Interviewer: The target is a phosphate transport regulator from unclassified Candidatus Bathyarchaeota.

Target sequence: MARGGLLASWLTKRRRSKSIDLAYRQMKNSVETVNELKRCLSAVIEDRLSEARKSIERLFLMEADIDELRRRVFAELSREEEASKFREDLMRLVWGLDVMADHVKDSARNLLILLDENVSPDLWGKYLKLVEDLVSCAQALLKAIEALAGRGREAIRYIGEVDRFEERVDEQYLAIRRTLIKSEDLKPGVLMALRDLLEFLERAADMCADTADYVRLLLV

Starting minibinder: SRRRRRRKRRLQRIFDRLFRELTSALDRFERGEISVREFQRAMAPLIKEIAALTKAARRFPFLEEAARRMLAQMEAEKAASEARRGRQ

Predicted structure:
């Protein structure tokens, strides 16, 4: 068999570069926003609202850093004069993580509003379980992208994990929607904010799965 | 929609299985663990399944393109193995 067939991964043909290092940093920081949201929900459930607010503040700062890292990746790719296809592929991965993190930020905006409202710890517990699976989903995506530097077999396994965790998030989304529909003691504005929070979390998981489809494309 | 998502997940699982079967067959052929004829017999059903997946994935652009690329690579590998057999 000629070298460079299906056994060759997208990154095994490329030298390590500053643009790849910056892209990895951007993606790692994007995944960390989900961990920060998880910490926030844990603090809310434990009635540690000052800590929850600090967690949201850190999340907003992380988003600013993620945006700057994305710009730096693009600048480095221009300096390195990489082939336009490689540039497109790397930026598509960076974009996927950036959009996921942006959805997490929009979730955090809704959560910030809800901190002053009377929402049961049991309901917050359902959101926490969903966010735990979202963390796993985003972490699996990062591992799938990292595996592009090696054997495709490991990448495909992590890609499958992204899809399994996205499916679990989707199931929990539906379960929480049913809980919200049956609620009789929440103000309409609180229900709207809870629904919006839920919607952005689902969009974040969906973006992970869409980006994993792009990783599939890069394997072949 | 949720129906669209369930369909996409099913097709993704098919892709992932076919990718693993393809890479396993290629690995074994390259290591000499199977003959050219055994490799070609393994590839034939995979080519049919990947072609079906490409058609089924029309509404999922990344998955469709990934399946199309996998099919093209398998056809190239099959042609290359036929050339080797013809020389032997």
């Amino acid at each position: 068999m000629a070298r460079g067939g299906l056994l060759a991964s997208w990154l095994t043909k490329r030298r390590r570069s500053k643009s790849i290092d910056l892209a990895y940093r951007q993606m790692k920081n994007s995944v960390e926003t989900v961990n920060e949201l998880k910490r926030c929900l844990s603090a809310v459930i434990e009635d540690r609202l000052s800590e929850a607010r600090k967690s949201i503040e850190r999340l907003f700062l992380m988003e600013a850093d993620i945006d700057e890292l994305r710009r730096r990746v693009f600048a480095e790719l221009s300096r390195e004069e990489e082939a336009s296809k490689f540039r497109e592929d790397l930026m598509r991965l960076v974009w996927g993580l950036d959009v996921m993190a942006d959805h997490v930020k929009d979730s955090a905006r809704n959560l910030l509003i809800l901190l002053d409202e009377n929402v049961s710890p049991d309901l917050w517990g359902k959101y926490l379980k969903l966010v735990e699976d979202l963390v796993s989903c985003a972490q699996a995506l990062l591992k799938a992208i990292e595996a592009l530097a090696g054997r495709g077999r490991e990448a495909i396994r992590y890609i499958g994990e992204v899809d399994r965790f996205e499916e679990r998030v989707d199931e929990q989304y539906l379960a929480i929607r049913r809980t919200l529909i049956k609620s009789e003691d929440l103000k309409p504005g609180v229900l709207m904010a809870l629904r919006d929070l839920l919607e952005f979390l689902e969009r974040a998981a969906d973006m992970c799965a869409d980006t994993a489809d792009y990783v599939r494309l890069l394997l072949v | 929609s949720r129906r669209r998502r369930r369909r996409k997940r099913r097709l993704q699982r098919i892709f992932d299985r076919l990718f693993r079967e393809l890479t396993s067959a290629l690995d074994r052929f390259e290591r000499g663990e199977i003959s050219v004829r055994e490799f070609q017999r393994a590839m034939a059903p995979l080519i049919k399944e990947i072609a079906a997946l490409t058609k089924a994935a029309r509404r999922f652009p990344f998955l469709e393109e990934a399946a199309r690329r996998m099919l093209a690579q398998m056809e190239a590998e099959k042609a290359a193995s036929e050339a080797r057999r013809g020389r032997q």

Designer: All structures and binding effects here are computed predictions, not experimental findings.

Interviewer: The first trial changes the binder's lysine 8 and arginine 84 to phenylalanine. Lys8 forms salt bridges with target Asp210 and Asp213, while Arg84 grazes target Met1. Is the association less stable?

Designer: Yes, it is predicted to be less stable. Phe8 rests on Asp213, and Phe84 finds no lasting partner. Losing the charge pairing at 8 probably matters more.

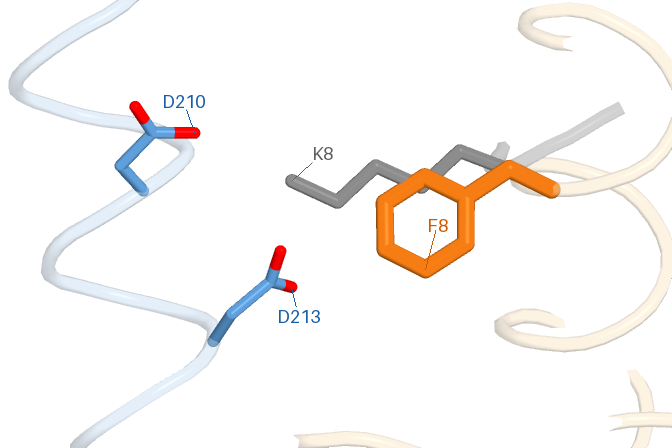
Lysine 8 to phenylalanine near target Asp210 and Asp213, with the old side chain gray, the new orange and target residues blue. Only one of the repeated predictions is pictured each time, with dashes for its possible hydrogen bonds; the text goes by what most predictions agree on, which may be fewer bonds.

Interviewer: Back on the starting design, take phenylalanine 15 to methionine and phenylalanine 19 to histidine. Both touch target Ile156; Phe15 also meets Arg216, and Phe19 meets Gly152, Leu219 and Val220. An improvement?

Designer: No, a large predicted regression, with no reliable docked arrangement. The two rings may anchor helix 1 on this largely nonpolar patch.

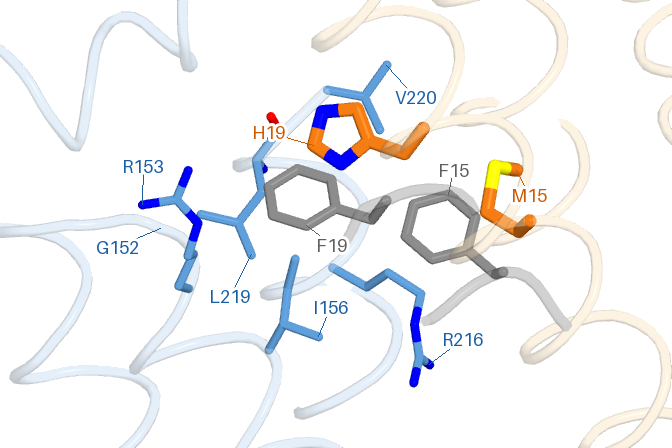
Phenylalanine 15 to methionine and phenylalanine 19 to histidine, with target Ile156, Arg216, Leu219 and Val220.

Interviewer: Try glutamine 12 to aspartate and glutamate 30 to glutamine. Gln12 hydrogen-bonds to target Asp213 and touches Arg216; Glu30 has no regular partner. Is binding tighter?

Designer: No, it is modelled as about equally tight. Asp12 pairs with target Arg216 but sits near Asp163 and Asp213, so attraction and repulsion may cancel. Gln30 only brushes target Leu7.

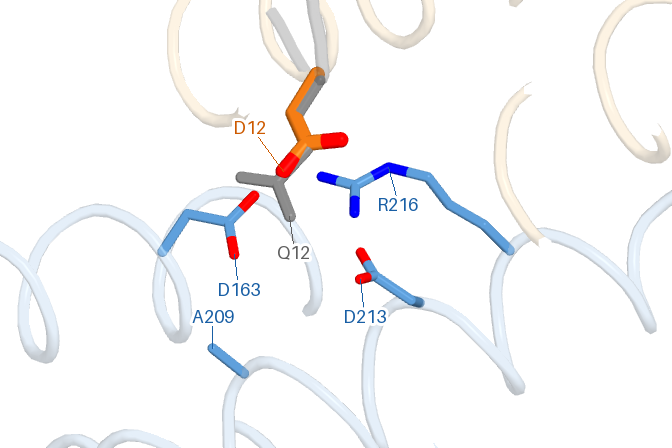
Glutamine 12 to aspartate, with target Asp163, Asp213 and Arg216.

Interviewer: In helix 3, Ala66 lies against target Arg216 and Leu217, and Met70 against Val220. Can I order alanine 66 to valine with methionine 70 to isoleucine without losing binding?

Designer: No, predicted binding drops sharply. Both keep their contacts and Val66 adds Val220, so the contacts don't explain it. Branched side chains may fit this helix poorly.

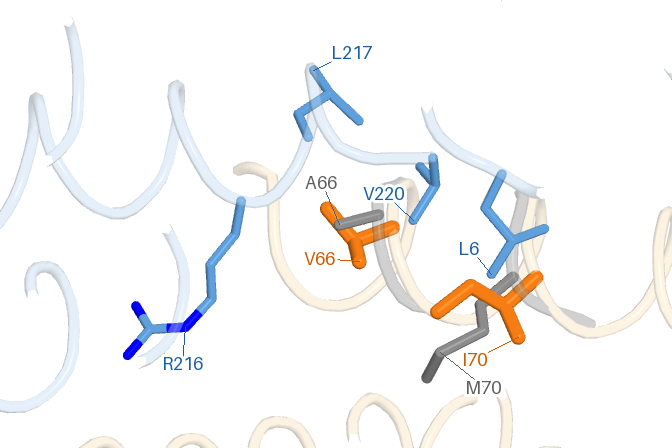
Alanine 66 to valine and methionine 70 to isoleucine, with target Arg216, Leu217 and Val220.

Interviewer: Arg9 pairs with target Glu166 and Asp170 and touches Glu167; Gln12 bonds to Asp213. How does arginine 9 to asparagine with glutamine 12 to glutamate fare?

Designer: Worse, in the prediction. Asn9 makes only a hydrogen bond to target Glu167, and binder Arg5 loses its salt bridges too. Glu12 has the mixed surroundings Asp12 had, so I suspect the lost arginine.

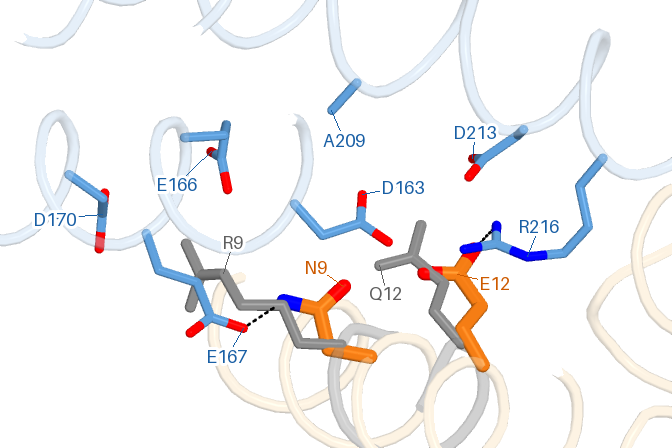
Arginine 9 to asparagine and glutamine 12 to glutamate, with target Glu166, Glu167, Asp170 and Arg216.

Interviewer: Phe15 and Arg20 both contact target Ile156. Rank phenylalanine 15 to tyrosine with arginine 20 to serine against the running best.

Designer: The running best is predicted to bind more strongly. Tyr15 keeps target Arg216 but leaves Ile156, which Ser20 scarcely reaches. Thinner cover over that nonpolar residue may be the cost.

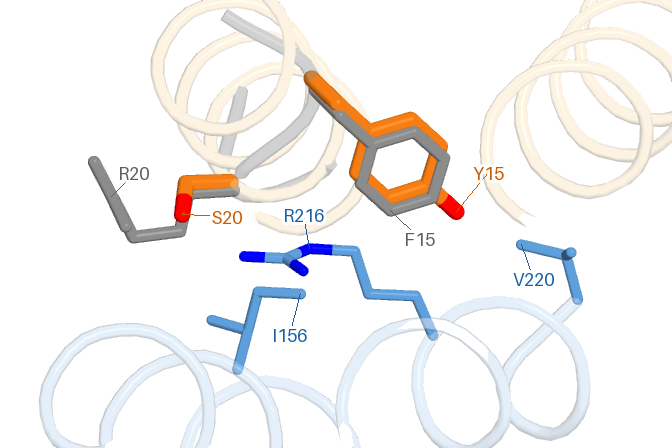
Phenylalanine 15 to tyrosine and arginine 20 to serine, with target Ile156 and Arg216.

Interviewer: Arg5 bridges to target Asp170 and Glu202, and Glu65 touches Leu217. Does arginine 5 to methionine with glutamate 65 to tyrosine destabilize the association?

Designer: Yes, the modelled association is less stable. Tyr65 still touches Leu217, but Met5 holds nothing consistently, suggesting that this acidic patch prefers a positive partner.

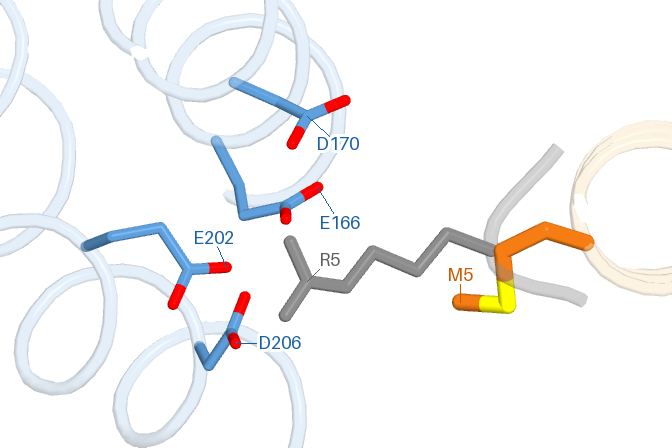
Arginine 5 to methionine, with target Asp170 and Glu202.

Interviewer: Next come arginine 9 to histidine and phenylalanine 15 to glutamate. The old residues meet target Glu166 and Asp170, and Ile156 and Arg216, respectively. Does binding improve?

Designer: No, it regresses heavily in the model, and the binder's placement becomes uncertain. Histidine is mostly uncharged and glutamate suits nonpolar packing poorly, so two holds may fail together.

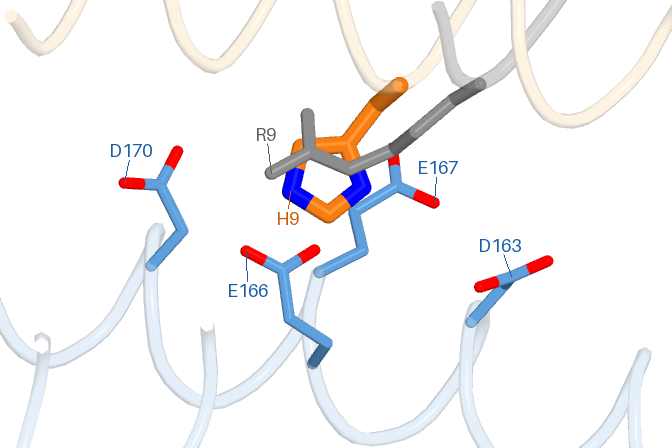
Arginine 9 to histidine, laid onto the earlier design's pose, with target Glu166, Glu167 and Asp170.

Interviewer: Asp16 pairs with target Arg216, touches Ile156 and lies near Asp163; Ala66 meets Arg216 and Leu217. Does aspartate 16 to glutamate with alanine 66 to arginine bind more tightly?

Designer: No, far less tightly by prediction, with no dependable pose. Arginine may crowd the site and repel target Arg216. Both larger residues at 66 accompany large losses, though neither comes alone.

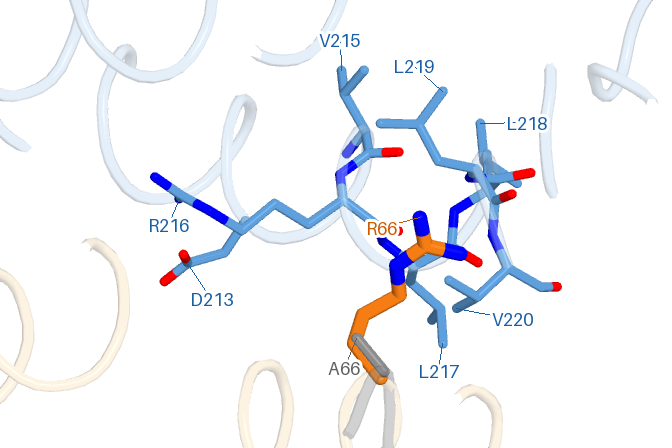
Alanine 66 to arginine, laid onto the earlier design's pose, with target Arg216, Leu217 and Val220.

Interviewer: Arg20 rests on target Ile156, and Asp27 pairs with Arg153. Can I safely order arginine 20 to glutamate with aspartate 27 to glutamine?

Designer: Yes, predicted binding holds steady. Gln27 hydrogen-bonds to Arg153, while Glu20 takes over the salt bridge and still covers Ile156, which may compensate.

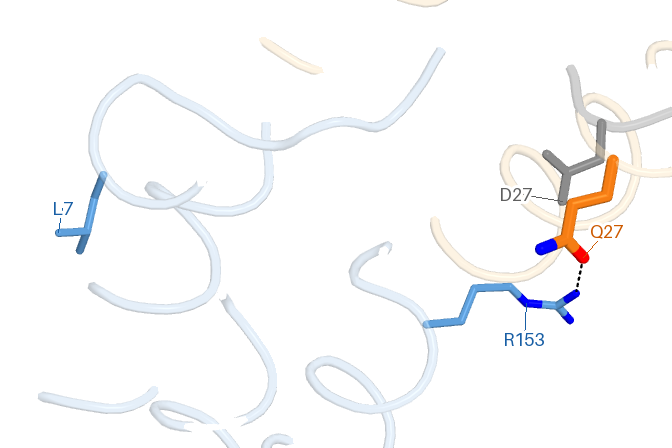
Aspartate 27 to glutamine, with target Leu7 and Arg153.

Interviewer: Gln12 contacts target Asp213 and Arg216, which Leu63 only skims. How does glutamine 12 to histidine with leucine 63 to lysine fare?

Designer: Much worse in the model, which settles on no clear pose. Leu63 might support the binder's own fold, but no contacts are available to settle the cause.

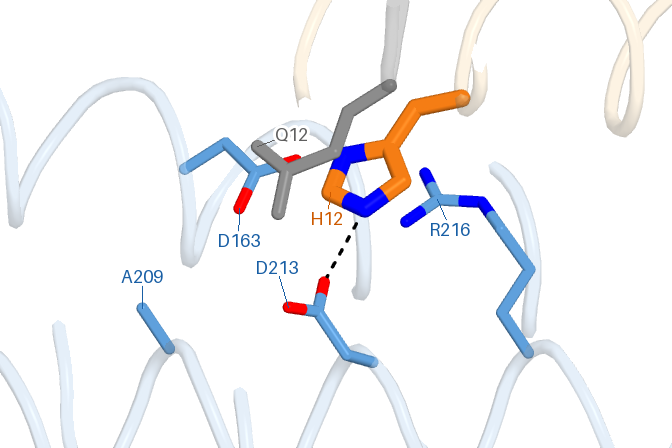
Glutamine 12 to histidine, with target Asp163, Asp213 and Arg216.

Interviewer: Ser24 has no stable contact; Arg69 lies on target Leu217 and Val220, near Lys85. Which is stronger, serine 24 to arginine with arginine 69 to isoleucine, or the running best?

Designer: The running best, as computed. Arg24 finds no partner, and Ile69 keeps only Val220. Arginine's reach to Leu217 may outweigh its repulsion from Lys85.

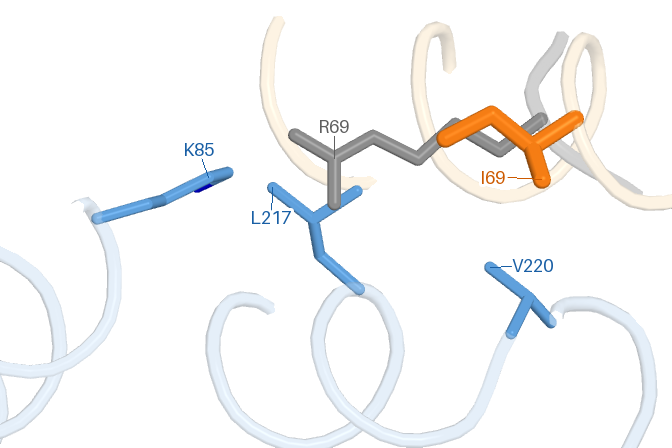
Arginine 69 to isoleucine, with target Lys85, Leu217 and Val220.

Interviewer: Thr23 brushes target Arg153, and Asp27 pairs with it. Does threonine 23 to isoleucine with aspartate 27 to glutamate make the association less stable?

Designer: No, it is predicted to be more stable, and this becomes the running best. Glu27 keeps the bridge, Ile23 leans on target Arg151, and binder Glu30 now pairs with Arg151. Added packing and charge pairing could both contribute.

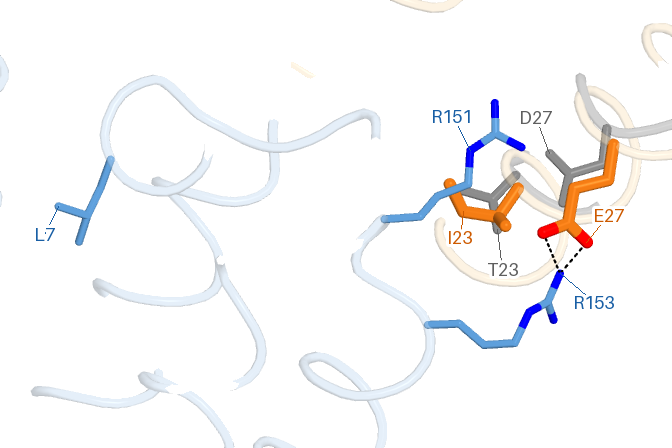
Threonine 23 to isoleucine and aspartate 27 to glutamate, with target Leu7, Arg151 and Arg153.

Interviewer: On that design, take glutamine 12 to arginine and phenylalanine 62 to valine. Gln12 meets target Asp213 and Arg216; Phe62 touches Arg92, Asp213 and Tyr214. An improvement?

Designer: Yes, a predicted improvement, and both replacements carry forward. Arg12 bridges to target Asp210 and Asp213 and touches Ala209, though it sits near the like-charged Arg216. Val62 trades target Arg92 for Leu217. Either the added bridges or the more nonpolar contact could be responsible.

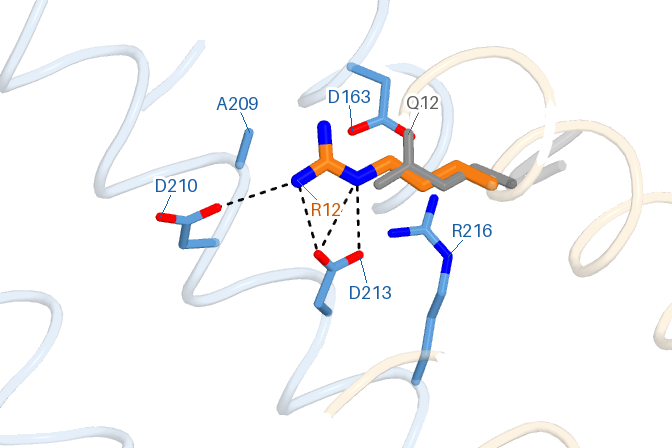
Glutamine 12 to arginine, with target Ala209, Asp210, Asp213 and Arg216.

Interviewer: Phe19 now touches target Leu6, Gly152, Ile156, Leu219 and Val220; Val62 touches Asp213, Tyr214 and Leu217. Is phenylalanine 19 to tyrosine with valine 62 to threonine tighter?

Designer: No, about as tight in the prediction, so the running best stays. Of those contacts, only Leu6 is lost. Preserving the ring and the branched shape probably makes the hydroxyls tolerable.

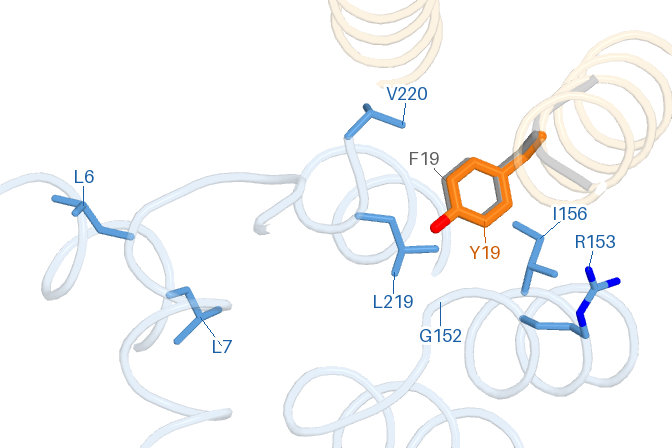
Phenylalanine 19 to tyrosine, with target Gly152, Ile156, Leu219 and Val220.

Interviewer: At those same two packing sites, can I order phenylalanine 19 to glutamate with valine 62 to asparagine without worry?

Designer: No, binding is expected to drop. Glu19 retains only target Ile156. Asn62 hydrogen-bonds to the backbone of target Asp210 but loses Leu217. That bond apparently cannot repay the lost nonpolar packing.

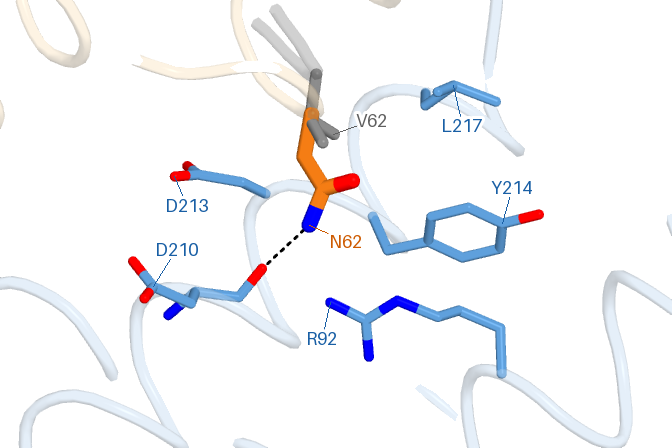
Valine 62 to asparagine, with target Asp210, Asp213, Tyr214 and Leu217.

Interviewer: Arg20 touches target Ile156, and Ser24 now grazes Arg153. How does arginine 20 to glutamate with serine 24 to aspartate fare?

Designer: About equally, as modelled, so neither is kept. Glu20 stays on Ile156 and Asp24 pairs with Arg153. Another bridge may add little where binder Glu27 already supplies one.

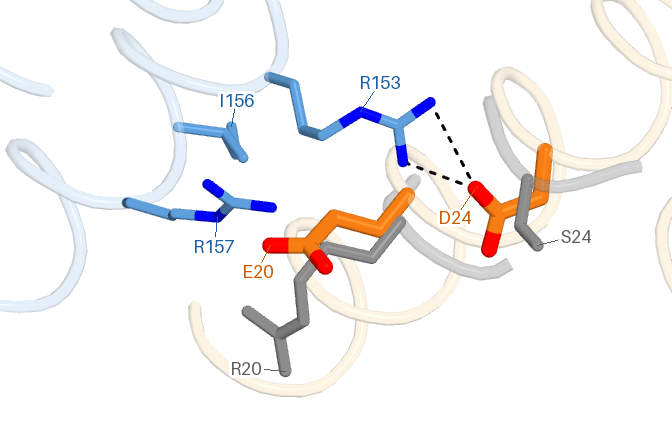
Arginine 20 to glutamate and serine 24 to aspartate, with target Arg153 and Ile156.

Interviewer: Which design is best overall?

Designer: The one carrying Arg12, Ile23, Glu27 and Val62. It is predicted to bind far better than the start, with a confidently modelled interface.

Final sequence: SRRRRRRKRRLRRIFDRLFRELISALERFERGEISVREFQRAMAPLIKEIAALTKAARRFPVLEEAARRMLAQMEAEKAASEARRGRQ

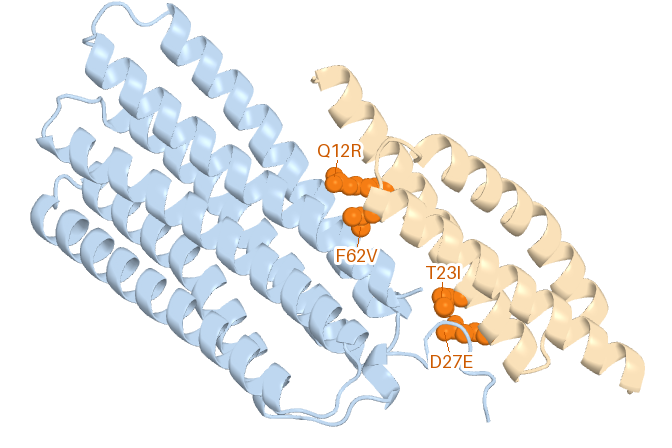
The final complex, with the target pale blue, the binder pale orange and side chains that differ from the start as orange spheres.

Interviewer: What does this target want from a binder?

Designer: The predictions favor positive side chains at binder positions 2, 5, 8, 9 and 12, facing the target's acidic stretch of Glu166, Asp170, Glu202, Asp206, Asp210 and Asp213. They favor phenylalanine at 15 beside target Arg216, and phenylalanine or tyrosine at 19 against Ile156, Leu219 and Val220. Position 20 seems to need length more than a particular charge. Ile23 and Glu27 suit the area around target Leu7, Arg151 and Arg153.

On helix 3, they favor valine or threonine at 62, alanine at 66, and the long Arg69 and Met70, together covering target Tyr214, Leu217 and Val220. Because replacements come in pairs, individual roles remain inferences. The changes to avoid appear to be neutralizing the basic residues facing the acidic stretch, putting acids at 15 or 19, and enlarging position 66.